The target was a DUF1857 family protein from Streptomyces.

Target sequence: MTTLSWTVPMYLPETPSGIQVNNEELWHAMVHKAQDPAKYVPYITGCEVLEEYADGLLREITYADGRKVSERVVYEPPTRMTFQAHNDPDVAEIVNEIGTDGDGRPTFTLRLTLTGDGQLKGQKDPEFLPHISKTFSSSLLPIVHGAINGT

Starting minibinder sequence: KAKVELEVKDKELTVTFTDKDGKEYEFKFKGFDKDDPLKIIQPLPKGDNYTIIVAHLEIDGKPYFYVQVDLDGEEYTFIFSFKDDKFTLVYKKN

The predicted pose of the binder on its target:
């Protein structure tokens, strides 16, 4: 099983430590991003919410390369949501999680789990993991900016 | 010849990229714990003409540090294993 993850501050470097968006506001911004991801995530060009549930939603996203992927999004408020891909050959799951650093300030973690076929691609094709990493890490800054500045 | 060097001091991971002209770029990641490397917190990517992104890569329970550098559209990839308090380069592209 192959996973890639990144953890970043969920605050801007110039922000005074006493002025932070609280976890409830950060969570609300994360829910909005799940519903309308194209404004935050550079590799997503379209999104249609197909169904809404008490604990999440079902959505169809369009990647910049034109592929459409169906995802079940499961909320675990106030900090975690999981994106379970139904028909992605490479990516099985993505987790977004709000955490805290050693100083009690909020962090954002993006974790990506490859499918079995995605793991094999990573072993065979030297361009695959660089492409995956560049694609998904490109969302880190826009997500943090969007969450801090509100939706 | 481009290279990456990793150093840990006081739970801070320092990543130094040296480009082909010998120019150095330094990034610091907080919260490094040799027993839980997933705790590192990288600075938000803000480079004008370059980025350095460090991912925690895990393959079948084995941890690696995946370092990707983009400098003026040129991509570099470095993968390090971490074992016995040492970083060992196990893959380099460009």
């Amino acid at each position: 099983m192959t996973t890639l993850s990144w953890t970043v501050p969920m605050y801007l470097p110039e922000t005074p430590s006493g002025i932070q968006v609280n976890n409830e506001e950060l969570w609300h911004a994360m829910v909005h991003k799940a519903q309308d991801p194209a404004k935050y995530v550079p590799y997503i060009t379209g999104c249609e919410v197909l169904e809404e549930y008490a604990d999440g939603l079902l959505r169809e996203i369009t990647y910049a390369d034109g592929r459409k992927v169906s995802e079940r999004v499961v909320y675990e408020p106030p900090t975690r949501m999981t994106f379970q891909a139904h028909n992605d050959p490479d990516v099985a799951e993505i987790v977004n999680e709000i955490g805290t650093d050693g100083d009690g300030r909020p962090t954002f973690t993006l974790r990506l789990t490859l499918t079995g076929d995605g793991q094999l691609k990573g072993q065979k094709d030297p361009e695959f993991l660089p492409h995956i990493s560049k694609t998904f890490s490109s969302s880190l800054l826009p997500i943090v900016h969007g969450a801090i500045n509100g939706t | 010849k481009a290279k990456v060097e990793l150093e840990v001091k006081d739970k801070e991971l320092t990543v130094t990229f040296t480009d082909k002209d010998g120019k150095e770029y330094e990034f610091k990641f907080k919260g490094f714990d040799k027993d839980d490397p997933l705790k590192i917190i990288q600075p938000l990517p803000k480079g004008d003409n370059y980025t350095i992104i460090v991912a925690h890569l895990e393959i079948d329970g084995k941890p690696y540090f995946y370092v990707q550098v983009d400098l003026d559209g040129e991509e570099y990839t470095f993968i390090f294993s971490f074992k016995d308090d040492k970083f060992t380069l196990v893959y380099k592209k460009n």

All structures and binding outcomes described here were computed, not measured.

The first candidate changed the binder's leucine 57 to tyrosine, and predicted affinity decreased. On strand 4, the leucine had rested against target Leu4. Tyrosine kept that contact and hydrogen bonded to target Ser133 and the Leu129 backbone, but binder Tyr66 stopped packing against Leu129 and binder Gln68 lost its bond to Ser133. The larger ring may have competed with its own neighbors.

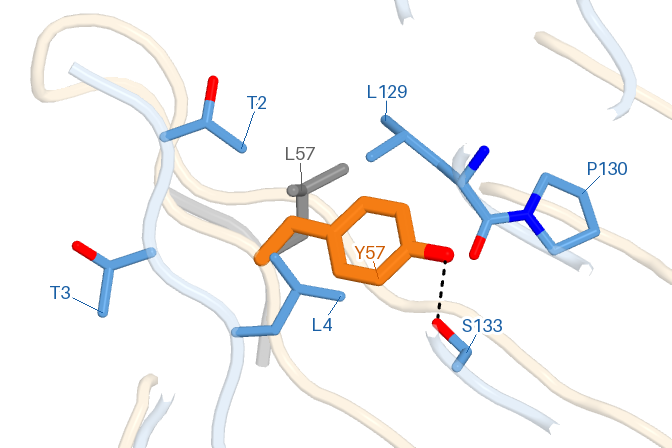
Leucine 57 to tyrosine, with the old side chain in gray, the new one in orange, and target residues including Leu4, Leu129 and Ser133 in blue. In every panel, a dashed line is a polar contact in that particular model; the description keeps to bonds found in a majority of the models.

Again from the starting design, swapping leucine 44 to tyrosine was predicted to strengthen binding. This loop residue kept target Leu141 as a partner, traded Val8 and Val144 for Leu12 and Pro13, and hydrogen bonded to His145. Binder Pro45 also reached Leu141. A broad ring with a polar tip plausibly suited this largely nonpolar patch, and Tyr44 entered the working design.

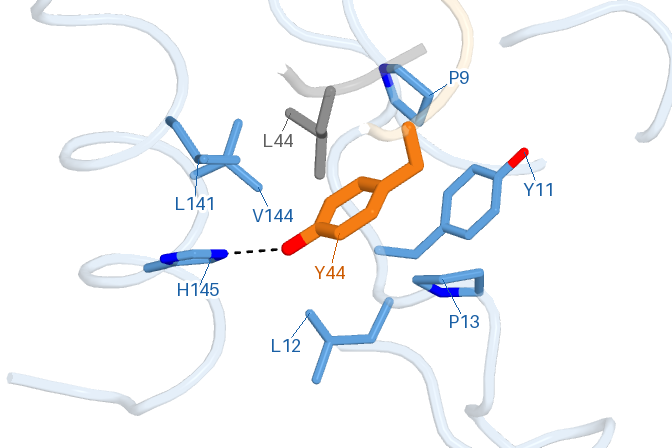
Leucine 44 to tyrosine, near target Leu12, Pro13, Leu141 and His145.

The next candidate paired leucine 38 to serine with tyrosine 66 to leucine, and predicted binding improved. Loop position 38, previously without a steady partner, now grazed target Ser5 and Thr7. On strand 5, Leu66 stayed against target Leu129 and Ser133 while exchanging Leu4 for Pro130, which binder Gln68 and Thr77 also engaged. The smaller leucine may have let that target helix settle closer, though neither swap was tested alone. Both were carried forward.

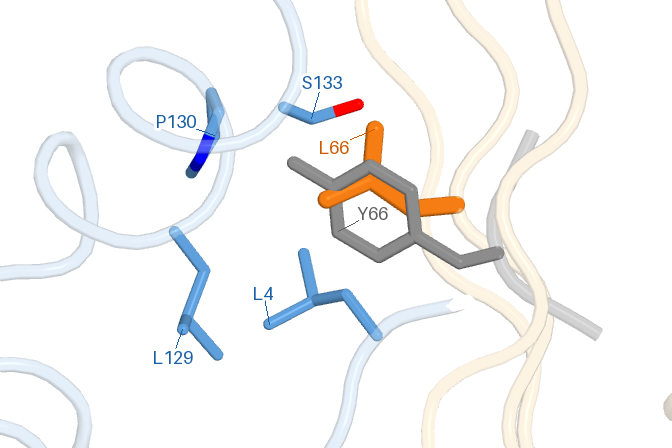
Tyrosine 66 to leucine, among target Leu4, Leu129, Pro130 and Ser133.

Changing glutamine 42 to isoleucine made the design less likely to bind, by the model. The loop kept its backbone hydrogen bond to target Thr7 and its contact with Val8, and isoleucine added a contact with Trp6. These contacts did not explain the decline. The working design retained glutamine.

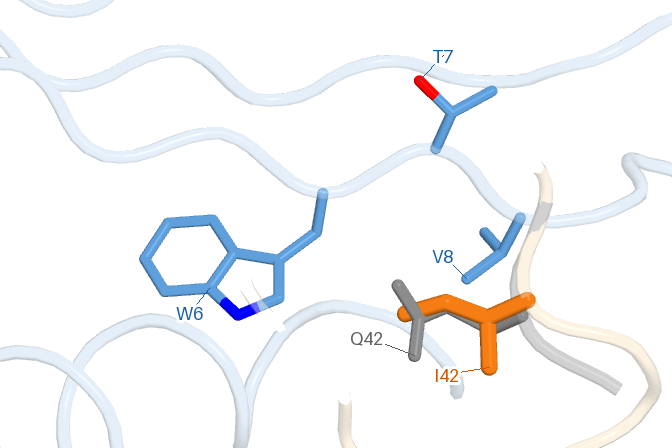
Glutamine 42 to isoleucine, beside target Trp6, Thr7 and Val8.

Next door, isoleucine 41 to valine left predicted binding about unchanged. Valine, a carbon shorter but similarly branched, still lay against target Val8 and Pro9 and met Thr107 in place of Asp101. Binder Tyr44 lost touch with target Leu141. Either nonpolar side chain seemed adequate, and isoleucine stayed.

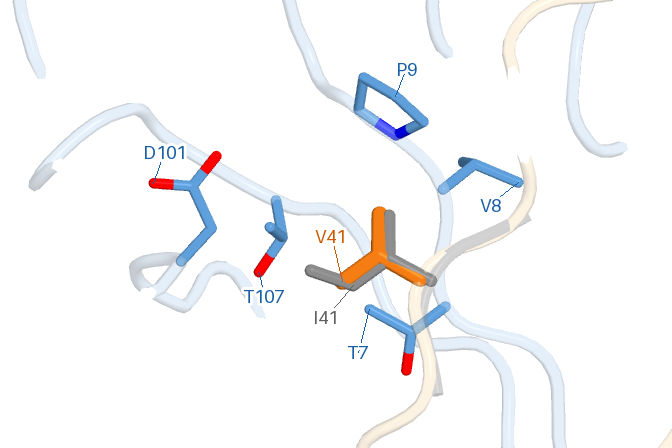
Isoleucine 41 to valine, with target Val8, Pro9, Asp101 and Thr107.

On strand 4, isoleucine 59 to leucine was predicted to be harmless. Isoleucine had only skimmed target Met1, Thr2, Gln119 and Leu129, whereas leucine sat against Thr2. Elsewhere, binder Tyr44 slipped off target Leu141. Moving the side chain's branch point offered no clear advantage, so the swap was left out.

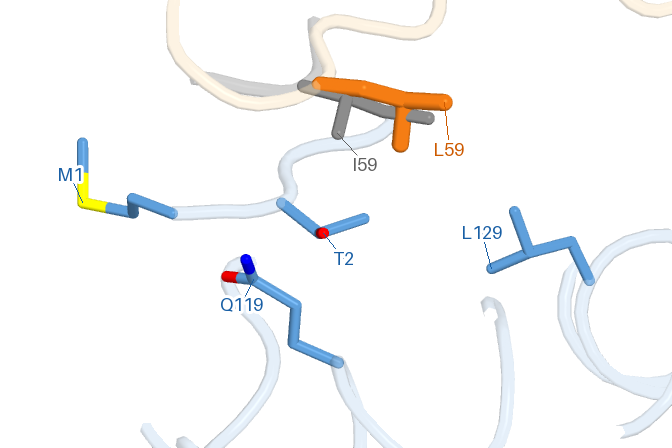
Isoleucine 59 to leucine, near target Met1, Thr2, Gln119 and Leu129.

Another candidate combined serine 38 to asparagine with alanine 55 to arginine, and predicted affinity decreased sharply. Position 38 remained peripheral, just brushing target Thr7. On strand 4, Ala55 had nestled against target Trp6, but arginine gave that up for a glancing contact with Ser137, and binder Leu66 lost target Leu129. A long, charged side chain probably fitted poorly where a methyl group had been, although the pairing left the cause uncertain. Neither swap was kept.

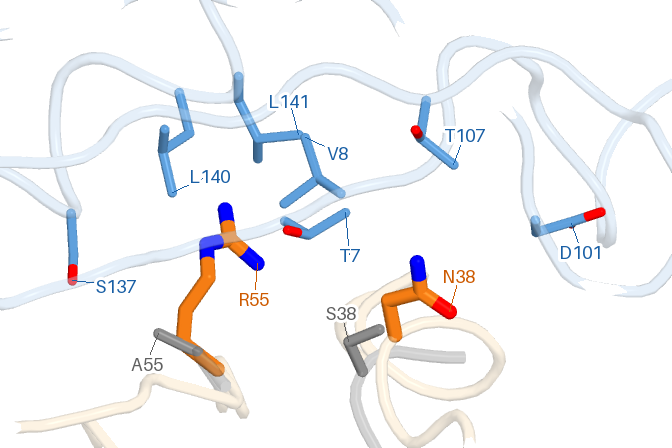
Alanine 55 to arginine and serine 38 to asparagine, with the old binder overlaid on the new pose near target Thr7, Val8 and Ser137.

Swapping tyrosine 91 to leucine made little difference to predicted affinity. Both side chains reached target Pro126 from strand 7, suggesting that this contact needed no aromatic ring. Binder Ile53 and Gln68 gained contacts along the target helix, while Leu66 lost target Pro130. Tyrosine remained in the working design.

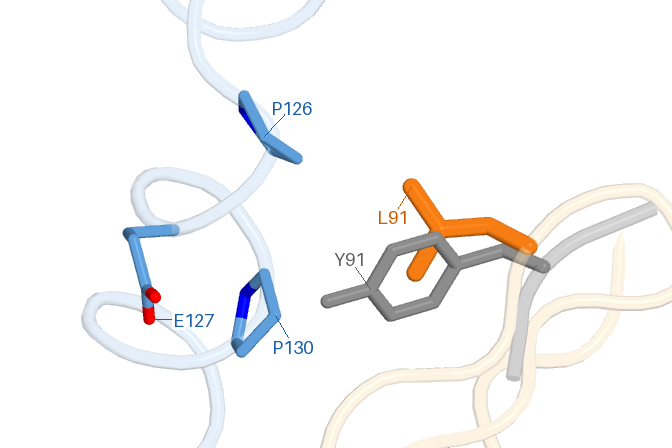
Tyrosine 91 to leucine, beside target Pro126, Glu127 and Pro130.

With aspartate 60 to methionine, predicted binding was essentially unchanged. This loop position lost its side-chain hydrogen bonds to target Gln119 and the Met1 backbone, and binder Tyr44 parted from target Leu141. The backbone-to-backbone bond with Met1 survived and may have mattered more than the carboxylate. Aspartate was retained.

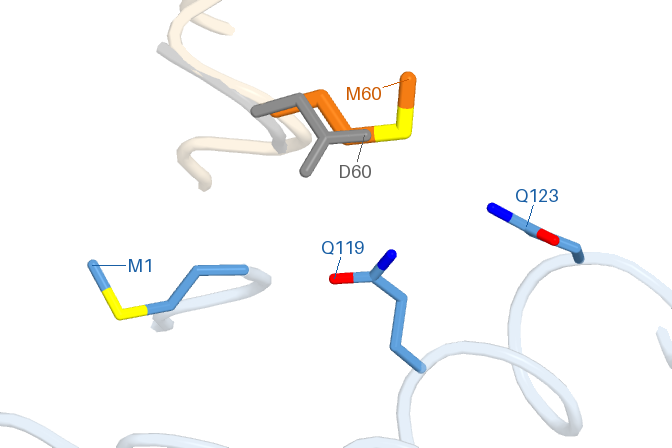
Aspartate 60 to methionine, near target Met1, Gln119 and Gln123.

Together, isoleucine 41 to leucine and alanine 55 to arginine were predicted to weaken binding greatly. Leu41 held on to target Val8 and Pro9, exchanging Asp101 for Thr7. Arginine this time stayed against target Trp6 and hydrogen bonded to Ser137, yet binder Leu66 lost target Leu129 and Ser133. Crowding by arginine was a likely cause, though it was not isolated here. Both swaps were dropped.

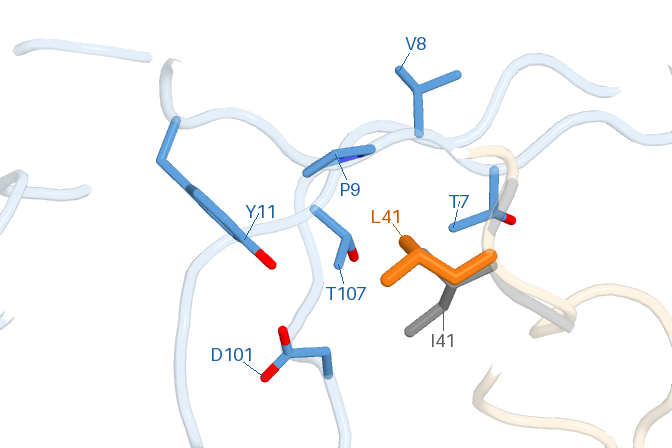
Isoleucine 41 to leucine, with target Thr7, Val8, Pro9 and Asp101.

A candidate carrying alanine 55 to glutamate and glutamate 75 to aspartate was much less likely to bind, by the model. Glu55 touched and hydrogen bonded to target Trp6 and Ser133, while binder Leu66 lost target Leu129. On strand 6, the shorter Asp75 preserved the salt bridge to target Lys134 but no longer lay against that residue. Burying a charge at 55 could have cost more than the new bonds repaid, but either swap might have contributed. Neither was adopted.

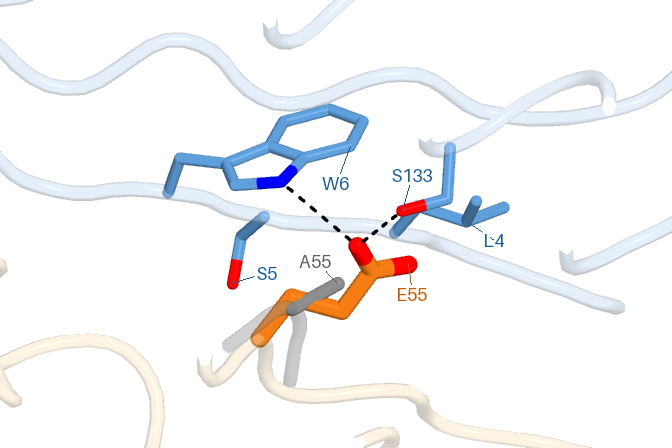
Alanine 55 to glutamate, among target Leu4, Ser5, Trp6 and Ser133.

Changing aspartate 60 to tyrosine was predicted to be neutral. Tyrosine maintained the backbone pairing with target Met1, leaned on Gln119 and hydrogen bonded to Gln119 and Gln123. Aspartate's side-chain bond to Met1 disappeared, as did binder Tyr44's contact with target Leu141. The position appeared to accept very different chemistries, and the working design stood.

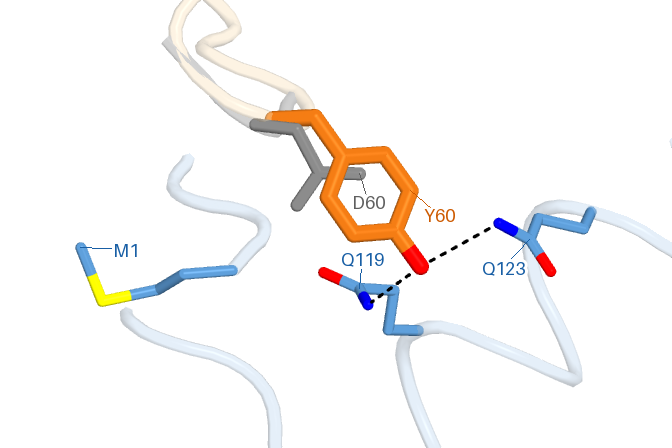
Aspartate 60 to tyrosine, beside target Met1, Gln119 and Gln123.

On its own, alanine 55 to methionine greatly reduced predicted binding. Methionine kept target Trp6 and extended to Leu4 and Ser133, and binder His56 gained a hydrogen bond to target Ser5, so the contacts alone looked favorable. Because this side chain was uncharged, bulk was the simplest explanation shared with the arginine and glutamate candidates. Alanine stayed.

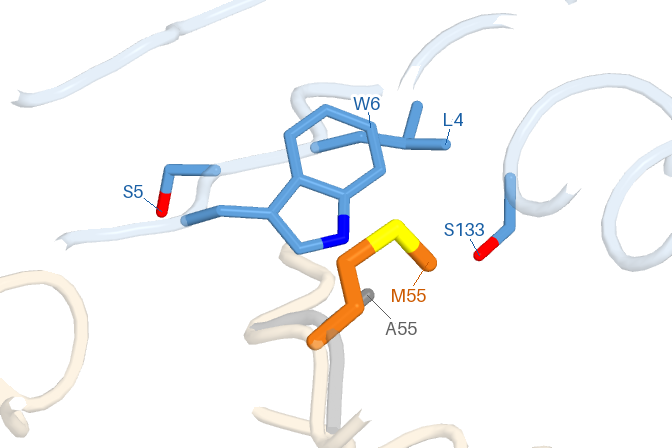
Alanine 55 to methionine, with target Leu4, Ser5, Trp6 and Ser133.

Combining valine 54 to serine with leucine 57 to methionine left predicted affinity about level. Position 54 still only grazed target Ser5 and Trp6, and the flexible, nonpolar methionine reproduced leucine's contacts with target Leu4 and Leu129. Farther away, binder Lys30 formed a salt bridge with target Asp101, while binder Ile41 shifted from target Val8 and Pro9 to Thr7 and Thr107. The pair was not carried forward.

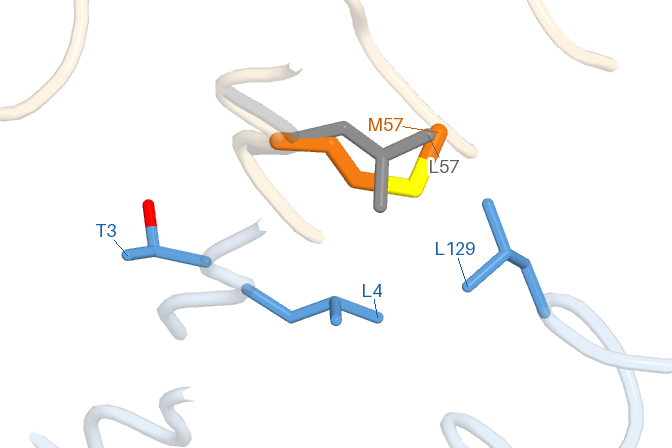
Leucine 57 to methionine, near target Thr3, Leu4 and Leu129.

On strand 5, glutamine 68 to tyrosine was predicted to be harmless. Glutamine had hydrogen bonded to target Ser133 and the backbones of Pro130 and Lys134, whereas tyrosine merely brushed Lys134. Binder Leu66 also lost target Leu129. A new contact between binder Ile53 and target Ser137 may have compensated. Glutamine was kept.

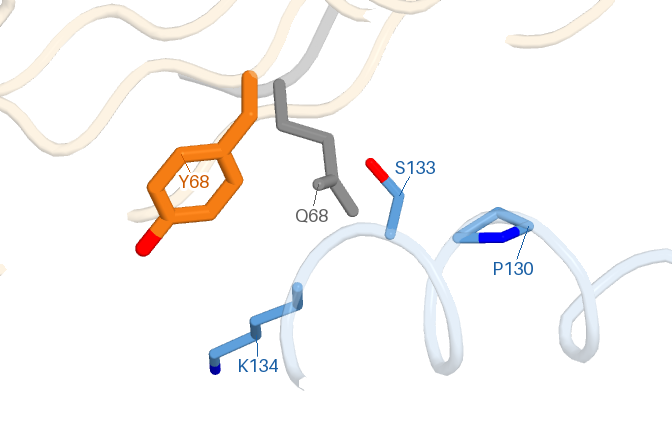
Glutamine 68 to tyrosine, beside target Pro130, Ser133 and Lys134.

Predicted binding also held steady with glutamine 68 to aspartate. The shorter side chain kept the bond to target Ser133 but lost those to the helix backbone, and binder Ile53 again met target Ser137. As with tyrosine, glutamine's hydrogen bonds seemed replaceable. The swap was not adopted.

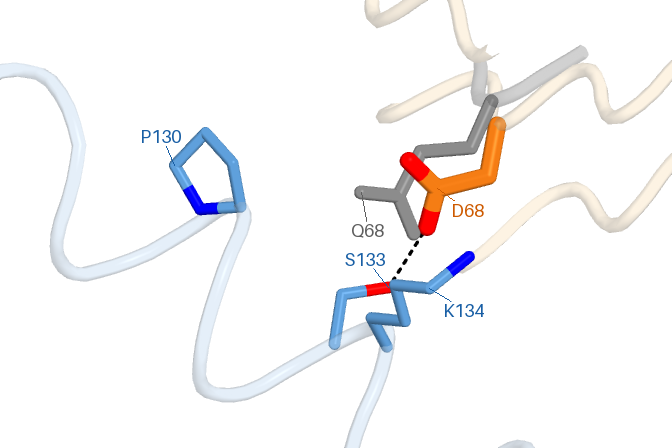
Glutamine 68 to aspartate, with target Pro130, Ser133 and Lys134.

The best design overall carried leucine 38 to serine, leucine 44 to tyrosine and tyrosine 66 to leucine. Its predicted binding was greatly improved over the start, and its interface was modelled with confidence.

Final sequence: KAKVELEVKDKELTVTFTDKDGKEYEFKFKGFDKDDPSKIIQPYPKGDNYTIIVAHLEIDGKPYFLVQVDLDGEEYTFIFSFKDDKFTLVYKKN

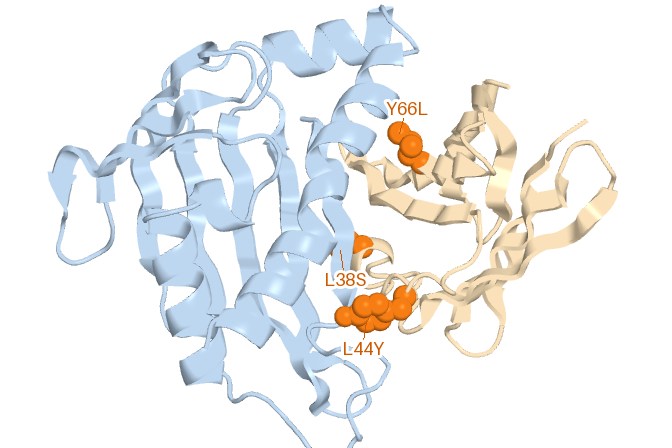
The whole final complex, with the target in pale blue, the binder in pale orange and side chains that differ from the start as orange spheres.

For this target, the predictions favored a binder whose backbone at positions 42, 56, 58 and 60 paired with target Thr7, Ser5, Thr3 and Met1. Beside that pairing, they preferred a small alanine at 55 against target Trp6, leucine or methionine at 57 against Leu4 and Leu129, isoleucine or valine at 41 against Val8 and Pro9, and tyrosine at 44 near Pro13 and Leu141. Leucine at 66, introduced together with Ser38, suited the target helix around Pro130. Binder Glu75 and Lys93 supplied salt bridges to target Lys134 and Glu127, though their value was not tested separately.

Binder positions 59, 60, 68 and 91 tolerated the alternatives tried. The predictions argued against tyrosine at 57, isoleucine at 42 and, above all, a larger side chain at 55, even when it added contacts.